The starting design is an 80-residue minibinder whose three helices lie against a largely helical face of the ribonuclease VapC.

Target sequence: MSQVVIDASYALACVMPDEQRPAGMRGVLGSELVAPFIWPLEVASAMRNGVRRRRFDLALARGLCSHLAALEVELVSPRVNDPLRHLELSTTHDLTPYDALYIDMALSRRCPMASHDARLVDAARGLGIEVLN

Starting binder sequence: MSSGLTEEYKRRIKERWRERYEKAREEGEAKKKLEKARATYENSDEVLDAAGLSEEDKQILAAFFKLKVEGLEEAEARHQ

A model of the two together, with the target as the first chain:
Amino acid sequence: MSQVVIDASYALACVMPDEQRPAGMRGVLGSELVAPFIWPLEVASAMRNGVRRRRFDLALARGLCSHLAALEVELVSPRVNDPLRHLELSTTHDLTPYDALYIDMALSRRCPMASHDARLVDAARGLGIEVLN
Amino acid sequence: MSSGLTEEYKRRIKERWRERYEKAREEGEAKKKLEKARATYENSDEVLDAAGLSEEDKQILAAFFKLKVEGLEEAEARHQ
């Protein structure tokens, strides 16, 4: 079973109110999902923002978080986790350090990426990474 | 109309979760993993309804969680 790097935007598109579901959601859910260690923090940040903006209440946010946790995305910590390494990745890809982690993972694992973040999608395609819808 | 779920897709998902069960068993976490999977599936209709998902979208996610539970349960049964 091939791996797919999944970002927070794709996962949120699967469950969030008023979102267009990903066309390939069934296939992506059936893949071995991997992400950088920051993925749960990015999901939590989006859920917090939704609650603060009154998109949904905290009880629903908790339920959605539990559903996303049940995907059991494999979280990968970097071998070198210092500020210089993250700056180098960021400048190499012209992305935030957070987004650069996703690109670097997809490249190193030679696997597709599932993302709906336009900047990340553009970067991935420019590097020949397959992007799943 | 086609359901969009083939027997091959179902088999592949169940096999994945059987493998995840065996790995979790080696770490002593398999029983907890199954318990959490059951809870997610049992609550999925209520949570996804509250999120406003269409019936079709709910069925995609509910089917995935159901297959997860089935795969984990099949692996657990082999050790009974």

All structures and binding effects here come from computation, with nothing measured. The binder's first helix runs past target R26, G30 and E32. Its second lies along target L60, G63, H67 and A70, and its third sets hydrophobic side chains against target M25, L29 and L71. Binder R20, K33 and K68 form salt bridges with target E72. Each variant changes the incumbent, the best design so far.

What does T40Y do in the binder's second helix?

Prediction: Affinity is far lower, and the complex can no longer be placed reliably. The threonine rests against target H67 and A70, where a tyrosine ring is probably too bulky to fit between the helices.

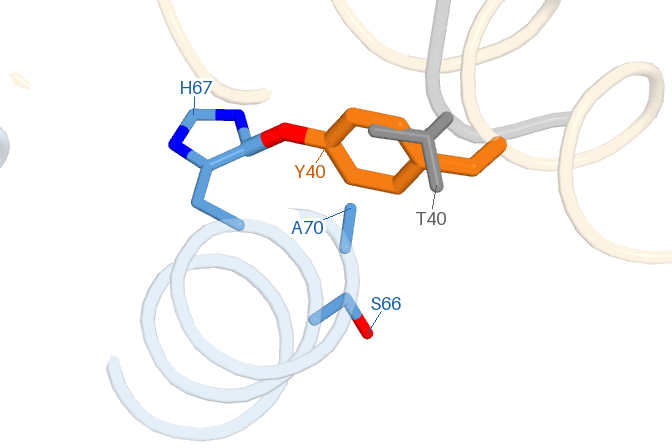
T40Y near target S66, H67 and A70, with the old side chain in gray, the new one in orange and target residues in blue. In every panel, a dashed line is a polar contact in that particular model; only those that persist from model to model count as bonds in the text.

How does I60V fare in the third helix?

Prediction: Affinity is essentially unchanged, so the starting design stays. Valine reaches target M25 and R26 just as isoleucine does, suggesting that the extra carbon adds little.

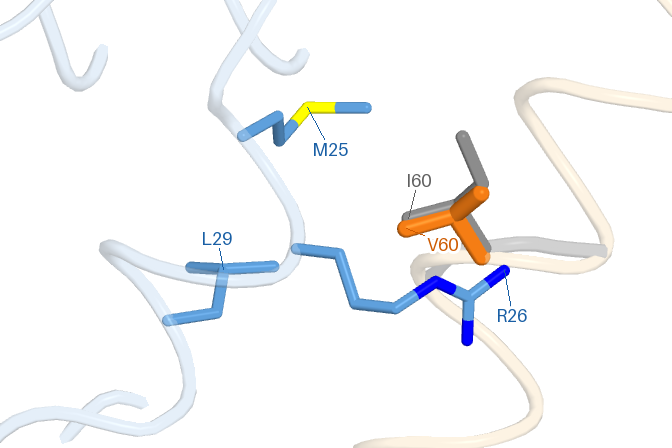
I60V beside target M25, R26 and L29.

What follows from T40I?

Prediction: This variant has higher affinity and becomes the incumbent. Isoleucine keeps the contacts with target H67 and A70 and extends to S66, although binder S44 slips away from H67. A modestly larger, nonpolar side chain seems to cover this patch better than threonine, without the bulk of tyrosine.

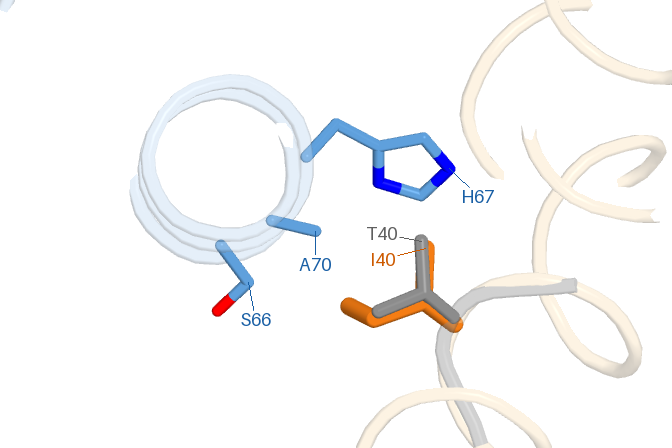
T40I beside target S66, H67 and A70.

What is the effect of L5Y, in the binder's N-terminal loop?

Prediction: Affinity falls, and the change is dropped. Leucine lies against target R26, whereas tyrosine finds no lasting partner in this design. Losing that contact may account for the decline.

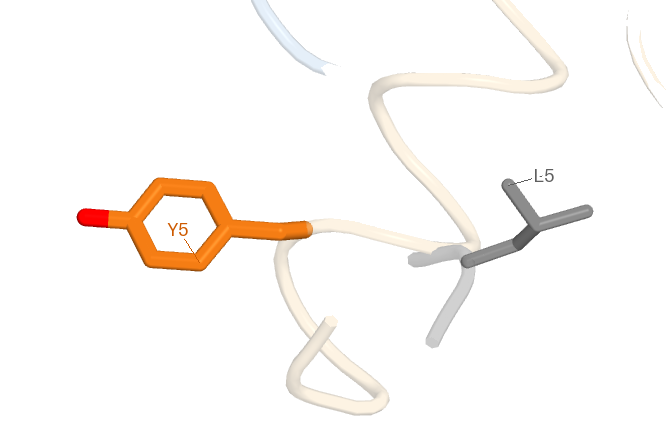
L5Y, with the old binder overlaid on the new pose and no target residue near enough to draw.

How do R12L/I40T act together?

Prediction: The pair lowers affinity. Binder R12 only grazes target G30, and leucine there makes no consistent contact. Threonine at 40 gives up target S66. Undoing the earlier gain is the likely cost, though a contribution from R12L cannot be excluded.

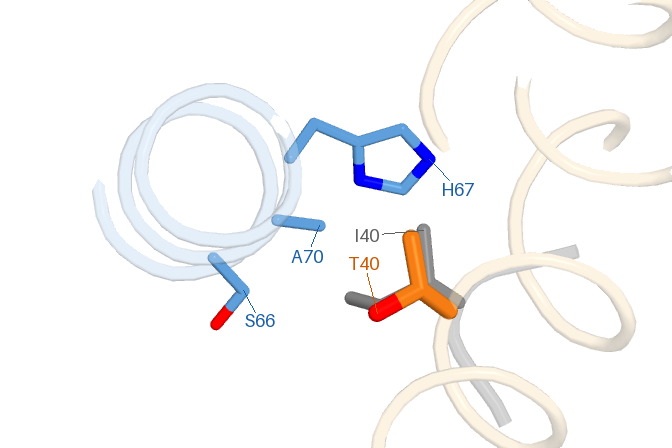
I40T beside target S66, H67 and A70.

What about R16Y/L53F?

Prediction: Affinity drops sharply. Binder R16 donates hydrogen bonds to the backbone of target L29, S31 and L71, and tyrosine trades these for contact with M1 and E32. Binder R20 also loses its bond to the backbone of target E72. Phenylalanine at 53 keeps the leucine's partners, target V15 and R21. The lost hydrogen bonds are a plausible cause, but the changes are not separated.

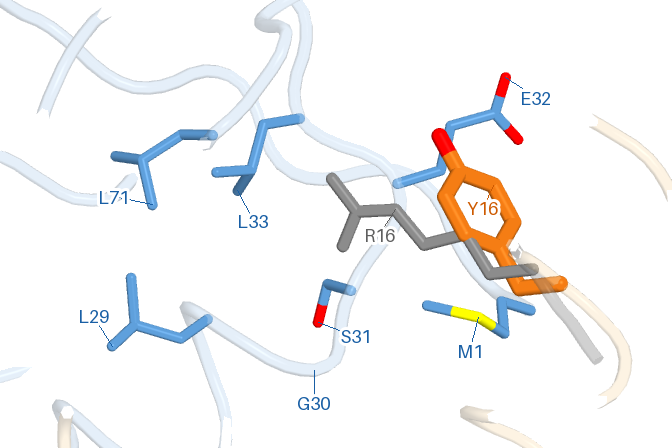
R16Y among target M1, L29, G30, S31, E32 and L71.

What comes of L5Y/F64L?

Prediction: Affinity rises, and both changes are carried forward. Binder Y5 now lies along target R26 and hydrogen-bonds to its backbone. The leucine at binder position 64 keeps target L29 but releases L71. Binder Y9 and R16 gain bonds to the backbone of target G30, while other first-helix contacts with R26, L29 and G30 are lost.

Since L5Y alone lowers predicted affinity, F64L makes the difference in this pairing. Perhaps the smaller side chain lets the binder settle so that the tyrosine can engage. F64L is not tested by itself.

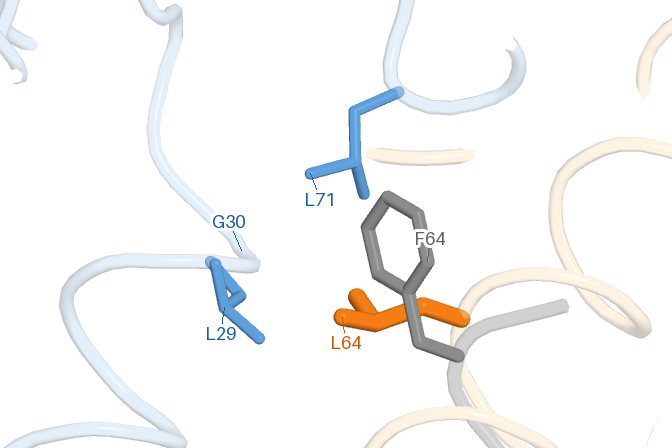
F64L beside target L29, G30 and L71.

Where does R20F, in the first helix, lead?

Prediction: It leads to lower affinity, so arginine stays. Phenylalanine still touches target E72, but can form neither the salt bridge nor the backbone hydrogen bond. This acidic site appears to prefer a positively charged donor.

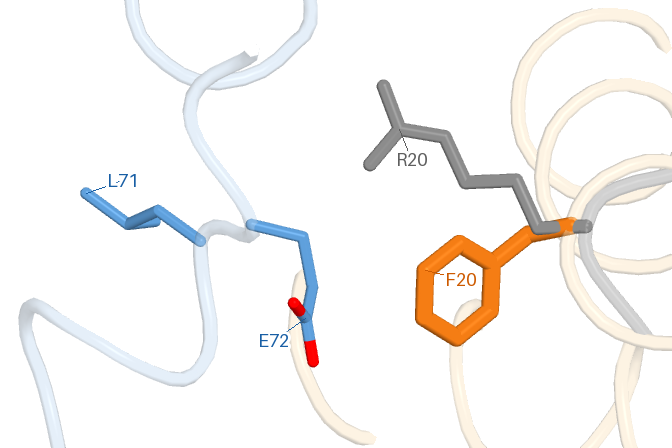
R20F beside target L71 and E72.

How does the design respond to Y9E, also in the first helix?

Prediction: Affinity is higher, giving a new incumbent. The tyrosine touches target G30 and bonds to the backbone of G27 and G30, yet glutamate has no persistent target partner. Elsewhere, binder I13 regains target G30 and binder D57 meets target M25, while binder R16 loses its bond to target S31. These contacts do not clearly explain the gain. Removing the ring may let the helix sit more comfortably.

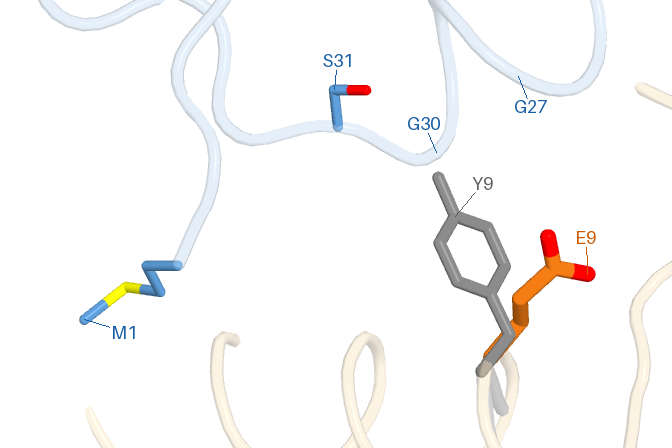
Y9E near target M1, G27, G30 and S31.

What does G4S do in the N-terminal loop?

Prediction: Affinity holds about level, and glycine is kept. Either residue merely brushes target R26, so the added hydroxyl seems to have little to work with.

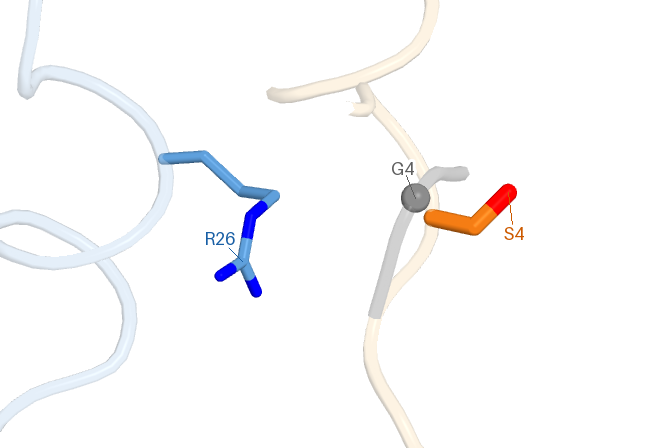
G4S near target R26.

What is the result of Y5V/I60L?

Prediction: Lower affinity rules this variant out. Valine at 5 still touches target R26 but loses the backbone hydrogen bond and the contact with G30. Leucine at 60 retains target M25 and R26, although neighbouring binder L61 loses target L29. Removing the tyrosine is a reasonable suspect, but the leucine's shape may also matter.

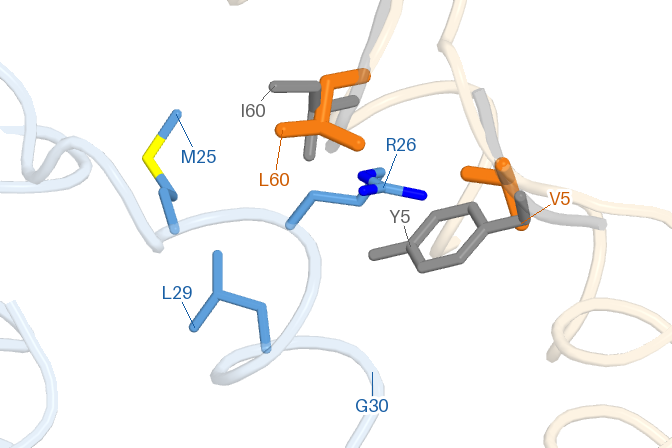
Y5V/I60L beside target M25, R26, L29 and G30.

What happens with W17K?

Prediction: Affinity is much lower, with no dependable binding arrangement. The tryptophan lies against target E72, so lysine might look like a natural partner. However, binder R16 and R20 are already close by, and another positive charge may crowd them. Without a reliable structure, that remains conjecture.

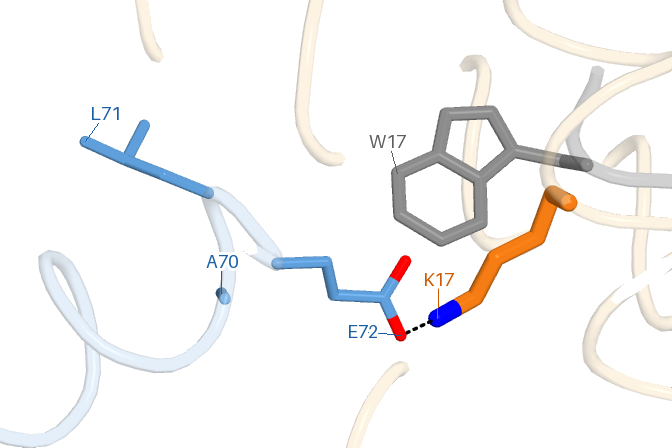
W17K near target A70, L71 and E72.

How does K33L, in the second helix, compare?

Prediction: There is no clear shift in affinity, and lysine remains. Leucine gives up the salt bridge and only skims target E72, while several first-helix contacts rearrange. With binder R20 and K68 still nearby, this particular bridge appears dispensable.

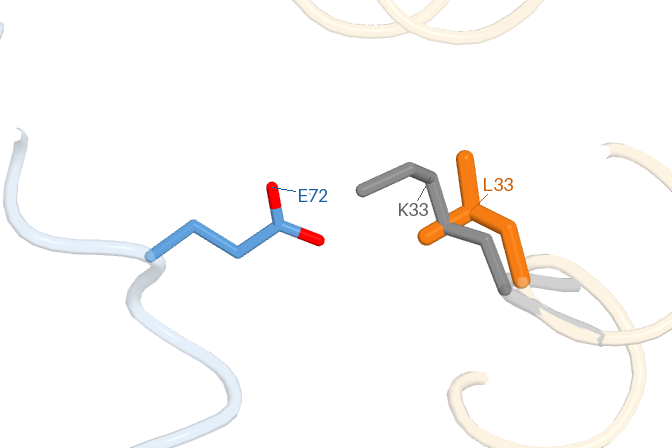
K33L beside target E72.

What do W17T/I40L bring?

Prediction: Affinity is about the same, so neither is adopted. Threonine at 17 loses target E72, while leucine at 40 covers target S66, H67 and A70 as isoleucine does. Binder S44 gains a hydrogen bond to target H67, and binder Y5 and K68 lose their bonds to the target backbone. The effects may offset one another. Still, tryptophan is not essential here, which suggests that the W17K result reflects lysine itself more than the missing ring.

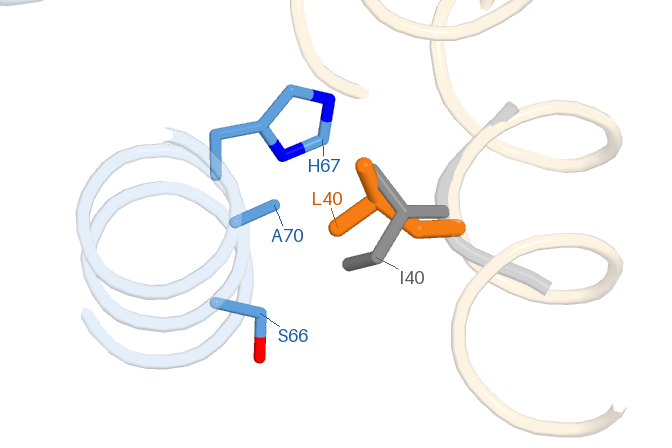
I40L beside target S66, H67 and A70.

What does L53N do in the loop between the second and third helices?

Prediction: Affinity goes down. Leucine nestles against target V15 and R21, whereas asparagine hydrogen-bonds to R21 and leaves V15. Binder A51 and D57 also lose target L64 and M25, respectively. The new polar bond apparently cannot repay the lost hydrophobic contact.

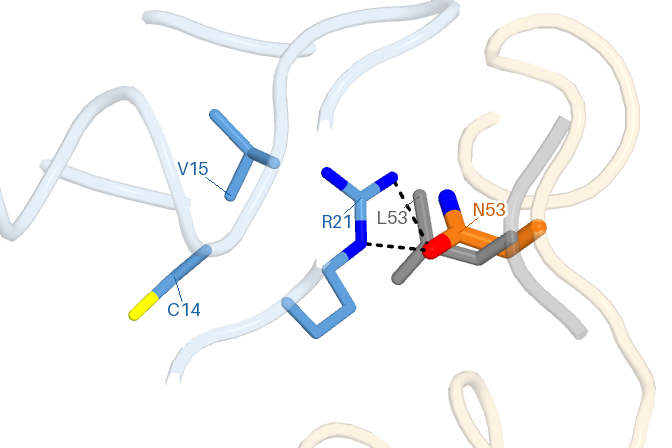
L53N beside target C14, V15 and R21.

How about S44E/A50G?

Prediction: The combination has lower affinity. Glutamate at 44, like serine, hardly reaches target H67. Glycine at 50 removes the methyl group that rests on target L60, and binder L48, A51 and D57 each lose contact with part of the target. Glycine may both leave a gap and loosen the helix, though its share is not isolated.

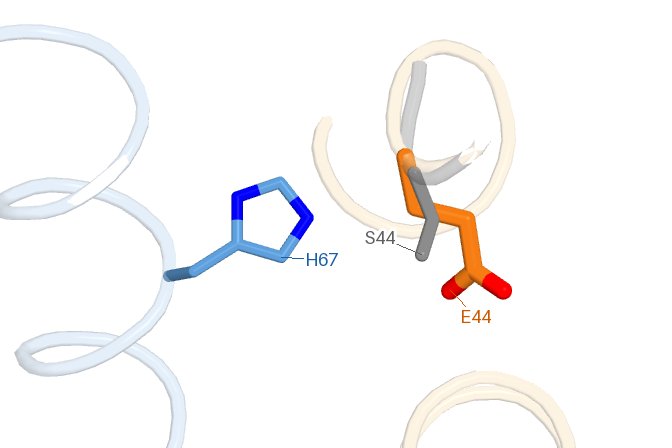
S44E near target H67.

What is the outcome of R12L/F65N?

Prediction: Affinity barely moves, and the incumbent stands. Leucine at 12 picks up target M1. Asparagine at 65 loses target L71 and only brushes H67 and A70, all of which the phenylalanine covers. Binder S44 gains a hydrogen bond to target H67, while contacts with target M25, L29 and G30 thin out. Compensation is possible, but the contacts do not explain why so little changes.

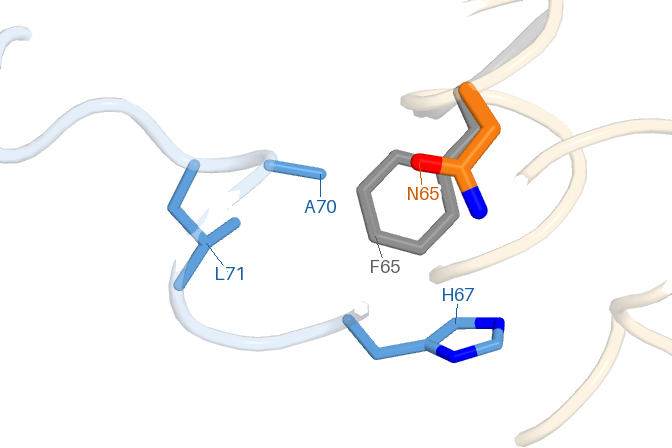
F65N beside target H67, A70 and L71.

The best design overall carries L5Y/Y9E/T40I/F64L. Its predicted affinity is far higher than that of the starting design, and its interface is modelled with confidence.

Final binder sequence: MSSGYTEEEKRRIKERWRERYEKAREEGEAKKKLEKARAIYENSDEVLDAAGLSEEDKQILAALFKLKVEGLEEAEARHQ

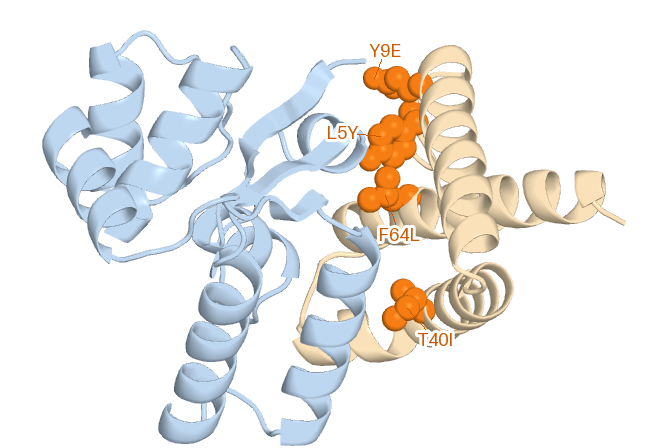
The final complex, with the target in pale blue, the binder in pale orange and side chains that differ from the start as orange spheres.

The predictions favor a binder that covers this target's helices with moderately sized nonpolar side chains. Isoleucine suits binder position 40, against target S66, H67 and A70. Leucine suits position 53, against target V15 and R21, and alanines at 50 and 51 fit close to target L60. Isoleucine or valine serves at binder position 60, against target M25 and R26. Leucine at binder position 64, against target L29, is favored together with tyrosine at 5, which reaches the backbone of target R26.

For polar contacts, the predictions favor arginine at binder position 20, facing target E72, and probably arginine at 16, bonding to the target backbone around G30. Position 9 does better with a glutamate that stays off the target than with a tyrosine that touches it, while positions 4 and 33 tolerate the changes tried. The substitutions to avoid are tyrosine at 40, lysine at 17, phenylalanine at 20 and asparagine at 53. Tyrosine at 16 and glycine at 50 also deserve caution, although each is seen only alongside another change.